Client: This site on the Activator of Hsp90 ATPase homologue 1/2-like C-terminal domain-containing protein from Bdellovibrio mixes greasy side chains with many acids and a few lysines. How does a binder cover the grease without stranding charges away from water?

The target is: MVTKIEKTISLKAPREDIWRALTKKNELSQWWNEGVILQPDIGGIFQEPWIDSEGQKHLASGRVVYSRENHDIVFTWHEHEWRPEWETECMLKIEDKGEERTVTLQHYGWEHFPDAQRESLQKEFDVVWDIHLKDLKKYIESGPH

The starting 81-residue minibinder is: GDDDDDDSVMELFLRLARRVIEALRRILIEAALRGEITEDEVIDIIEKLRDQFDNEEVKEMLEEAKHRVRRIFARINSSSQ

Structure prediction before any mutation:
């Protein structure tokens, strides 16, 4: 009965362009951040480094556990300050909808967290994903890449 | 204890306050993303609001909101082009 984060955006772009934006480092750097890696093969690396306002370095990391080129990818997510047993999963899924594509983000597995941290983290990531997906849409629809 | 009904009224008030503060935080972040205010102005608004309350739990909620704003902006501003 654990809620998941679920967001869907519509994109005016071919599947291949969207997949490339999600999996190529030179494109991830355009809408997510310069250090992000999401290698699309099963067992591939996910990384998101970032620096907080106090100058402390953070790293989200994981591995791809499912991948179907141009369709969907699932990868694990662990942040360096989380307890070792705390891990979530993210799915990004591309679907056709008429002349457009949709991208659905799901971020789940929060049931592994204590109640106090579960709600707080889900609310933080909910805002973060709204922003990232808006930036993805802006990037893809702002011109040829 | 579970039999302390007066504590449940305060608990309900604090839950409402938390929901209002979370909604405000989202509104301010969205305004900053539209360029209407800066991240520093979001922080200043939260700090000024915190200074208007004497209730320590509400002040702590506003400090947490400030921390979350900083984390969110640091994360989304890391090296995107």
């Amino acid at each position: 009965m654990v809620t998941k984060i679920e967001k869907t955006i519509s994109l005016k772009a071919p599947r291949e362009d969207i997949w490339r934006a999600l999996t190529k480092k030179n494109e991830l750097s355009q809408w997510w951040n310069e250090g992000v890696i999401l290698q699309p093969d099963i067992g591939g690396i996910f990384q998101e480094p970032w620096i907080d306002s106090e100058g402390q370095k953070h790293l989200a990391s994981g591995r791809v556990v499912y991948s179907r080129e141009n369709h969907d990818i699932v990868f694990t997510w662990h942040e360096h300050e989380w307890r070792p047993e705390w891990e979530t999963e993210c799915m990004l899924k591309i679907e056709d909808k008429g002349e457009e594509r949709t991208v659905t983000l799901q971020h789940y597995g929060w049931e592994h967290f204590p109640d106090a941290q579960r709600e707080s983290l889900q609310k933080e990531f909910d805002v973060v994903w709204d922003i990232h997906l808006k930036d993805l849409k802006k990037y893809i629809e702002s011109g040829p890449h | 204890g579970d039999d302390d009904d007066d504590d449940s009224v305060m608990e309900l008030f604090l839950r409402l306050a938390r929901r209002v503060i979370e909604a405000l935080r989202r509104i301010l972040i969205e305004a900053a993303l539209r360029g209407e205010i800066t991240e520093d102005e979001v922080i200043d608004i939260i700090e000024k609001l915190r200074d208007q309350f004497d209730n320590e739990e509400v002040k702590e909620m506003l400090e947490e909101a400030k921390h979350r704003v900083r984390r969110i902006f640091a994360r989304i501003n890391s090296s995107s082009q």

Consultant: We can judge each variant against its parent, the best design so far. All structures and binding outcomes here are computed rather than measured, so they may be mistaken.

Client: Do Ile29Val and Ile76Met make this binder stickier?

Consultant: No, it is predicted to be far less sticky, so the parent stays. In the parent, Ile29 on helix 1 grazes target Val127, and Ile76 on helix 3 rests against target Ile131. The variant has no reliable docked arrangement, so its contacts cannot reveal which swap hurts.

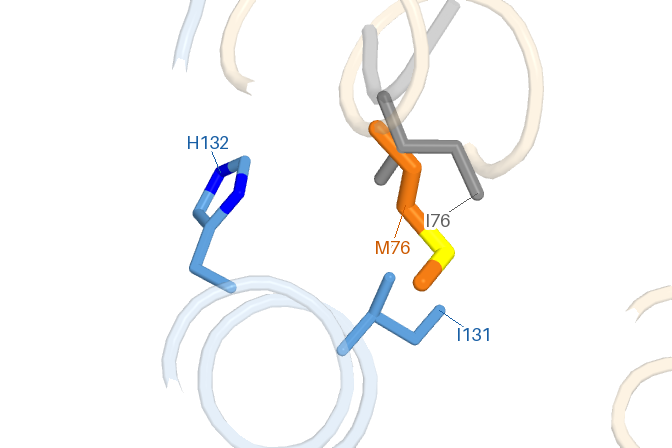
Ile76Met, overlaid on the parent's pose near target Ile131 and His132, with the old side chain gray, the new one orange and target residues blue. The close-ups each come from a single predicted structure, whose polar contacts are dashed; the text counts only contacts that most of the models share.

Client: What would you expect from Glu64Arg with Arg75Lys?

Consultant: Expect much weaker binding, so neither is kept. On helix 3, the parent's Glu64 has no steady partner, but Arg75 forms salt bridges with target Glu48 and Glu79 while touching Trp50, Phe125 and Val128. Lysine may poorly replace arginine's broad, flat charged group, though the variant cannot be placed confidently and neither swap is isolated.

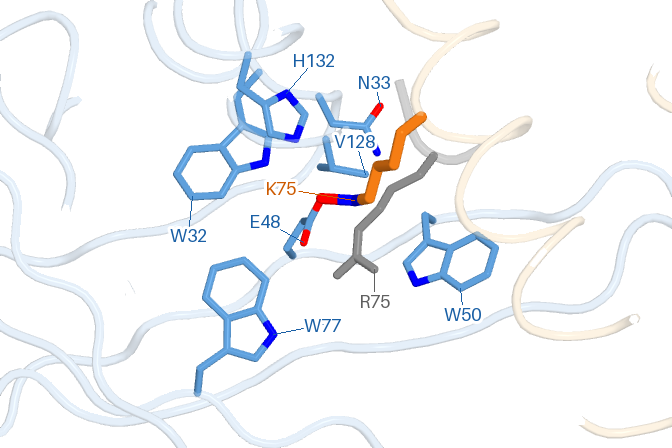
Arg75Lys among target Trp32, Glu48, Trp50, Trp77 and Val128.

Client: Is the variant with Leu33Arg and Ile76Val predicted to bind more strongly?

Consultant: Yes, it appears to, and it becomes the parent. On helix 1, Arg33 keeps leucine's contact with target Ile131 and adds a salt bridge to target Asp135. Binder Val76, though smaller, touches target Val128 and His132 as well as Ile131. Binder Glu30 also pairs with target Lys134. Either swap could be responsible.

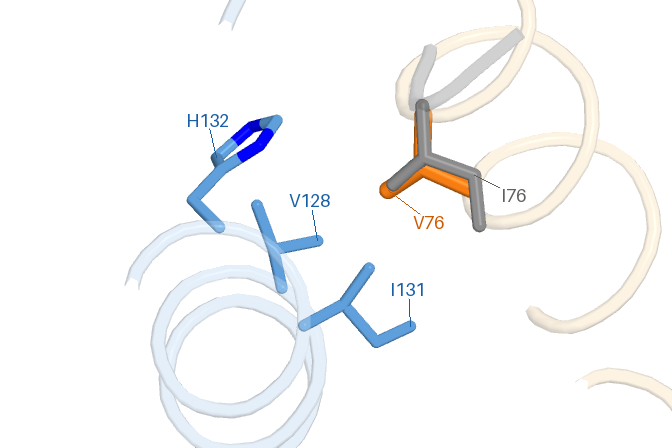
Ile76Val beside target Val128, Ile131 and His132.

Client: Could Arg68Ile and Ser78Gln give a tighter hold?

Consultant: Yes, the modelled hold is tighter, and both carry forward. Position 68 on helix 3 gives up a hydrogen bond to target Ser120 and a salt bridge to Glu124, instead lying against target Lys123 and Glu124. Those two now pair with binder Glu64 and Arg75 respectively, although Arg75 loses target Glu48. In the binder's tail loop, Gln78 still touches target Trp50, reaches Asn33 and hydrogen-bonds to Ile51's backbone.

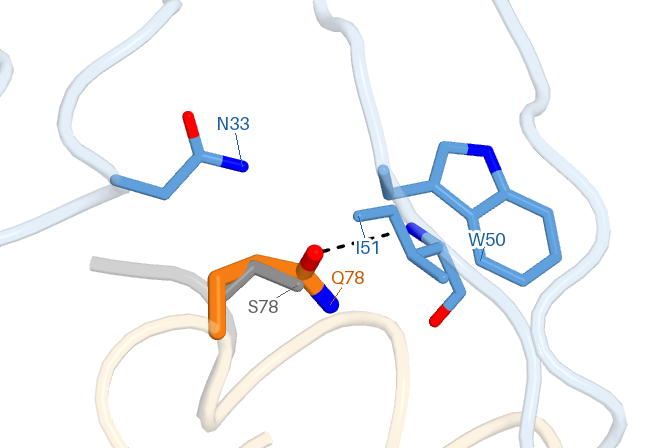
Ser78Gln beside target Asn33, Trp50 and Ile51.

Client: Arg26Leu would impair recognition of the target. True?

Consultant: True, predicted recognition is badly impaired, and the parent stays. Arg26 on helix 1 forms a salt bridge with target Asp126, whereas leucine only brushes target Val127. The bridge from binder Glu64 to target Lys123 also disappears. This acidic patch seems to need a positive partner.

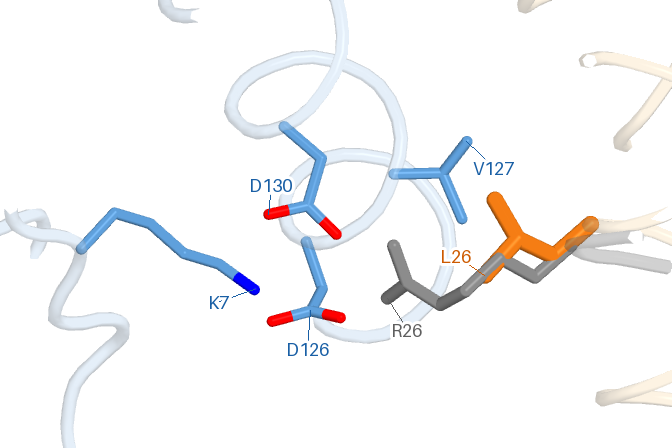
Arg26Leu near target Lys7, Asp126, Val127 and Asp130.

Client: Is Val69Ser bad news for binding?

Consultant: No, it is predicted to be good news, and Ser69 joins the parent. Neither valine nor the smaller, polar serine makes a lasting target contact from this helix 3 position, so the contacts do not explain the gain.

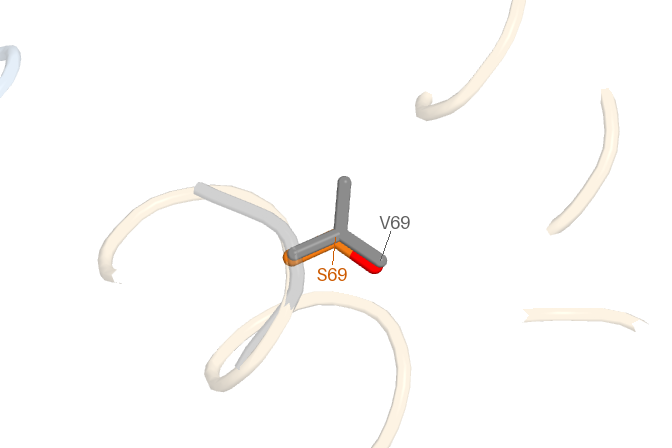
Val69Ser, with no target residue close enough to draw.

Client: Does Arg71Gln make the binder stickier?

Consultant: No, it is computed to be less sticky and is dropped. Arg71 on helix 3 lies against target Trp50 and bridges to Glu81 and Glu124. Glutamine trades all that for a hydrogen bond to target Ser53's backbone, probably poor compensation for a charge that suits both acids.

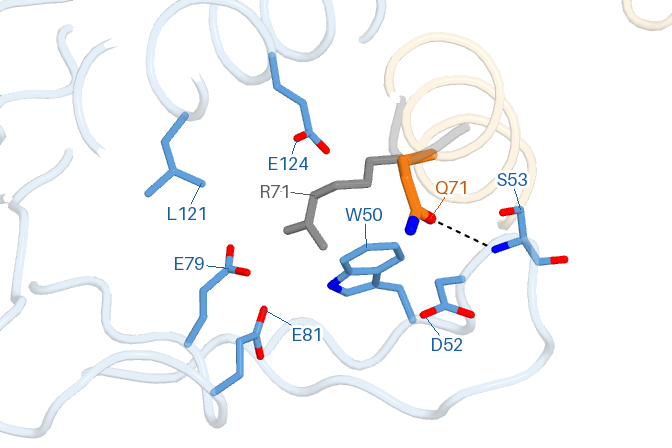
Arg71Gln near target Trp50, Ser53, Glu81 and Glu124.

Client: What should I expect from Arg71Asn with Gln78Leu?

Consultant: Likely weaker binding, so the parent stands. Binder Asn71 hydrogen-bonds to target Glu124 but loses arginine's salt bridges and its contact with target Trp50. Binder Leu78 finds no stable partner, where glutamine bonds to the backbones of target Glu34 and Ile51. Both losses may contribute.

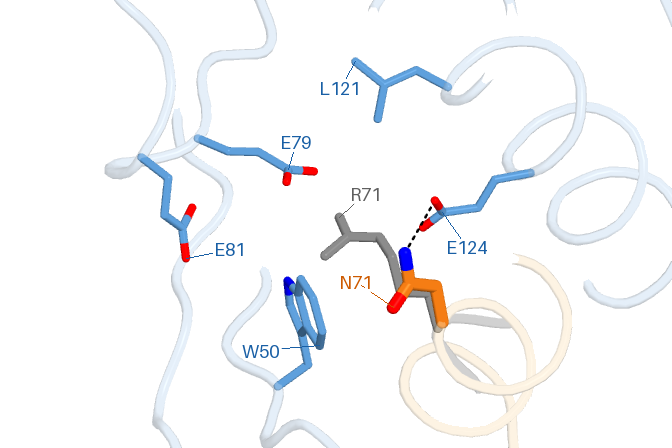
Arg71Asn near target Trp50, Glu79, Glu81 and Glu124.

Client: Is the variant with Glu64Asn and Gln81Gly predicted to bind more strongly?

Consultant: No, it appears to bind more weakly and is set aside. Neutral Asn64 on the binder loses the salt bridge to target Lys123. The binder's last residue only skims the target as either glutamine or glycine, so I suspect the lost charge, though this pair cannot establish that.

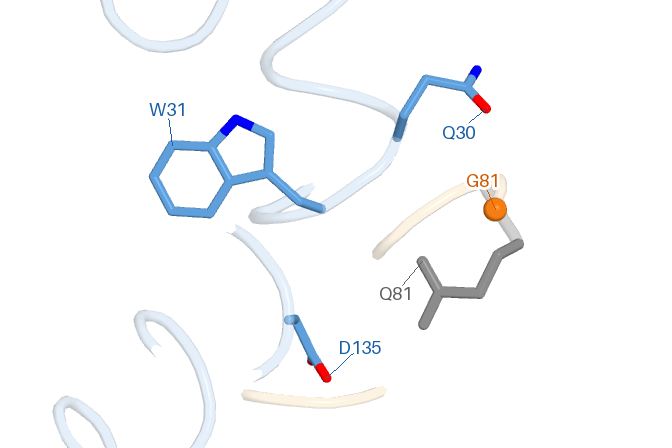
Gln81Gly near target Gln30, Trp31 and Asp135.

Client: Could Glu64Ile alone tighten the hold?

Consultant: No, the predicted hold is looser, so the binder keeps Glu64. Isoleucine also forfeits the bridge to target Lys123 and gains no steady contact. With only one swap involved, this is firmer evidence that the acid helps.

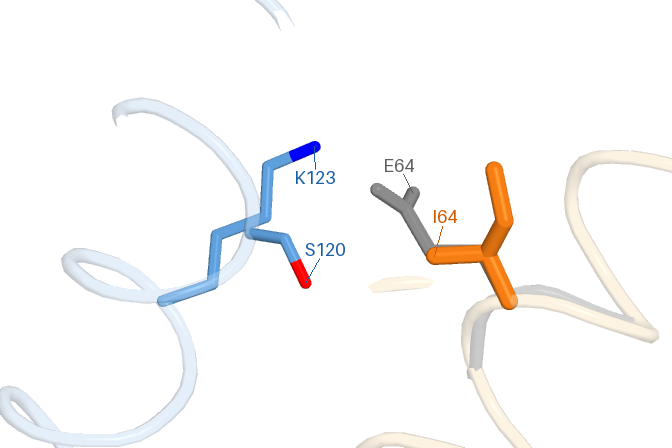
Glu64Ile near target Ser120 and Lys123.

Client: Together, Ile68Ala, Ile72Trp and Ser80Leu would impair recognition. True?

Consultant: True, severely so in the prediction, and none is kept. The parent's Ile68 touches target Lys123 and Glu124, its helix 3 neighbour Ile72 sits against target Glu124, Val127 and Val128, and its tail Ser80 shares a backbone hydrogen bond with target Ser29. Alanine might leave a gap and tryptophan might crowd the surface, but no trustworthy complex emerges to show either.

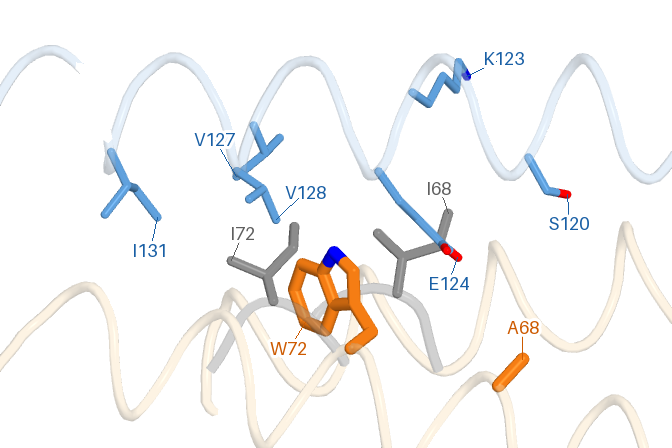
Ile72Trp and Ile68Ala near target Lys123, Glu124, Val127 and Val128.

Client: Is Glu22Phe bad news?

Consultant: No, it is neither good nor bad for predicted binding, and the parent stays. On helix 1, phenylalanine still touches target Lys123, but that lysine loses its bridges to binder positions 22 and 64. New pairings of binder Arg18 with target Glu119 and binder Arg75 with target Glu48 may compensate.

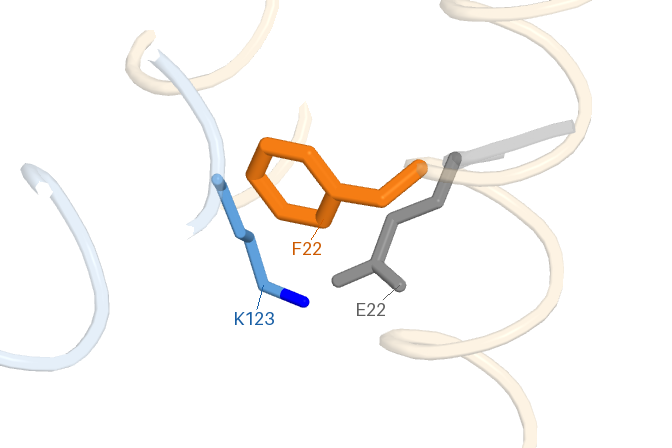
Glu22Phe beside target Lys123.

Client: Do Glu22Asp, Arg33His and Ser79Lys make the binder stickier?

Consultant: Yes, it is modelled as stickier and becomes the parent. Binder Asp22 preserves the bridge to target Lys123. Binder His33 stays against target Ile131 and meets Asp135 with a hydrogen bond instead of a salt bridge. In the tail, where serine makes only glancing contacts, Lys79 bridges to that same acid and leans on target Gln30 and Trp31. The three swaps' contributions cannot be separated.

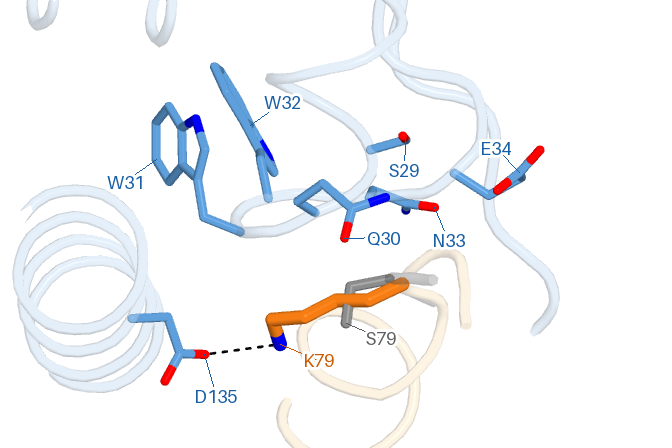
Ser79Lys near target Gln30, Trp31 and Asp135.

Client: What would you expect from Glu30Val, Arg70Gln and Gln78Val?

Consultant: Expect weaker binding, so all are dropped. Val30 on helix 1 loses the bridge to target Lys134, and Gln70 on helix 3 scarcely reaches target Ser53, which arginine rests against. Binder Val78 loses glutamine's hydrogen bonds and its contact with target Trp50. Any of these could matter.

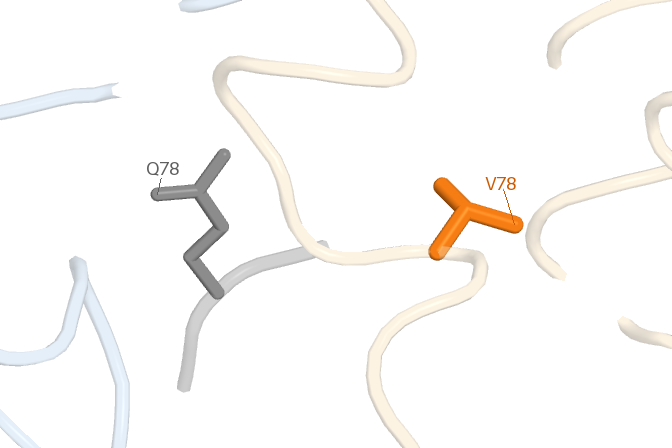
Gln78Val, with the parent overlaid on the variant's pose and no target residue close enough to draw.

Client: Is the variant with Arg26Leu and Val76Phe predicted to bind more strongly?

Consultant: No, it appears to bind far more weakly, and the parent remains. Binder Leu26 touches target Val127 but loses the bridges to Asp126 and Asp130. Binder Phe76 contacts the same residues as valine. Since Arg26Leu alone is very costly in an earlier parent, phenylalanine cannot be assigned the blame.

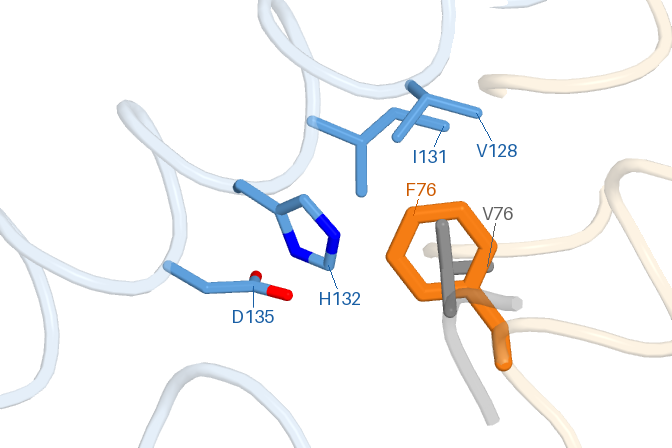
Val76Phe near target Val128, Ile131, His132 and Asp135.

Client: Could Arg26Lys with Lys48Ala give a tighter hold?

Consultant: No, the computed hold stays similar, and the parent is retained. Binder Lys26 keeps the bridges to target Asp126 and Asp130 and adds contact with Val127, suggesting that positive charge matters more here than arginine's shape. Binder position 48, on helix 2, has no steady target contact either way.

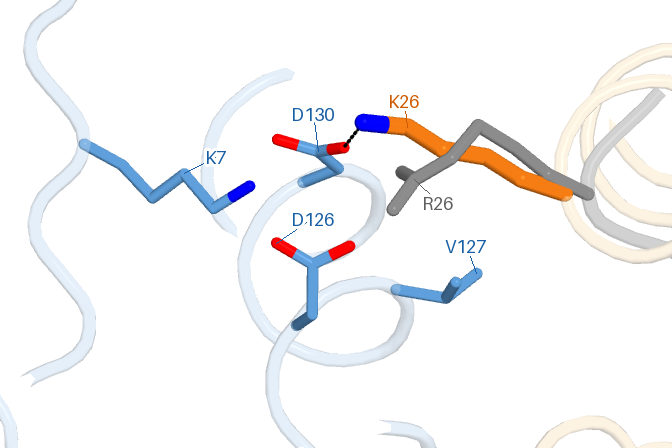
Arg26Lys near target Lys7, Asp126, Val127 and Asp130.

Client: Which design is best overall?

Consultant: The one carrying Glu22Asp, Leu33His, Arg68Ile, Val69Ser, Ile76Val, Ser78Gln and Ser79Lys. It is predicted to bind far better than the start, with a confidently modelled interface.

Its sequence is: GDDDDDDSVMELFLRLARRVIDALRRILIEAAHRGEITEDEVIDIIEKLRDQFDNEEVKEMLEEAKHISRRIFARVNQKSQ

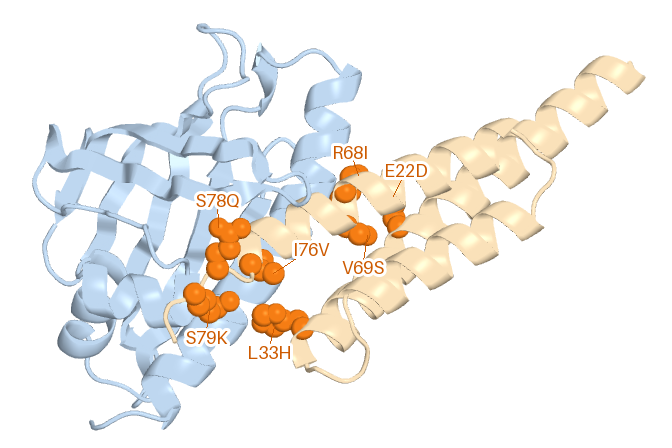
The final complex, with the target pale blue, the binder pale orange and side chains that differ from the start as orange spheres.

Client: So what does this target want from a binder?

Consultant: The predictions favor a compact greasy core ringed by matched charges. Binder Ile68, Ile72 and Val76 cover the target helix from Lys123 to His132. Around them, the clearest preferences are arginine or lysine at binder position 26 for target Asp126 and Asp130, arginine at 71 for target Trp50, Glu81 and Glu124, and glutamate at 64 for target Lys123. Serine at binder position 69 also helps, for reasons unexplained.

Less certainly, because the evidence comes from combined swaps, they favor binder Arg75 against target Trp50 and its neighbouring acids, binder Gln78 for bonding to the target's backbone, and polar or positive side chains at binder positions 33 and 79 for target Asp135. They argue against removing the charge at binder positions 26, 64 or 71 and, more tentatively, against bulk at 72 or greasy side chains at 78.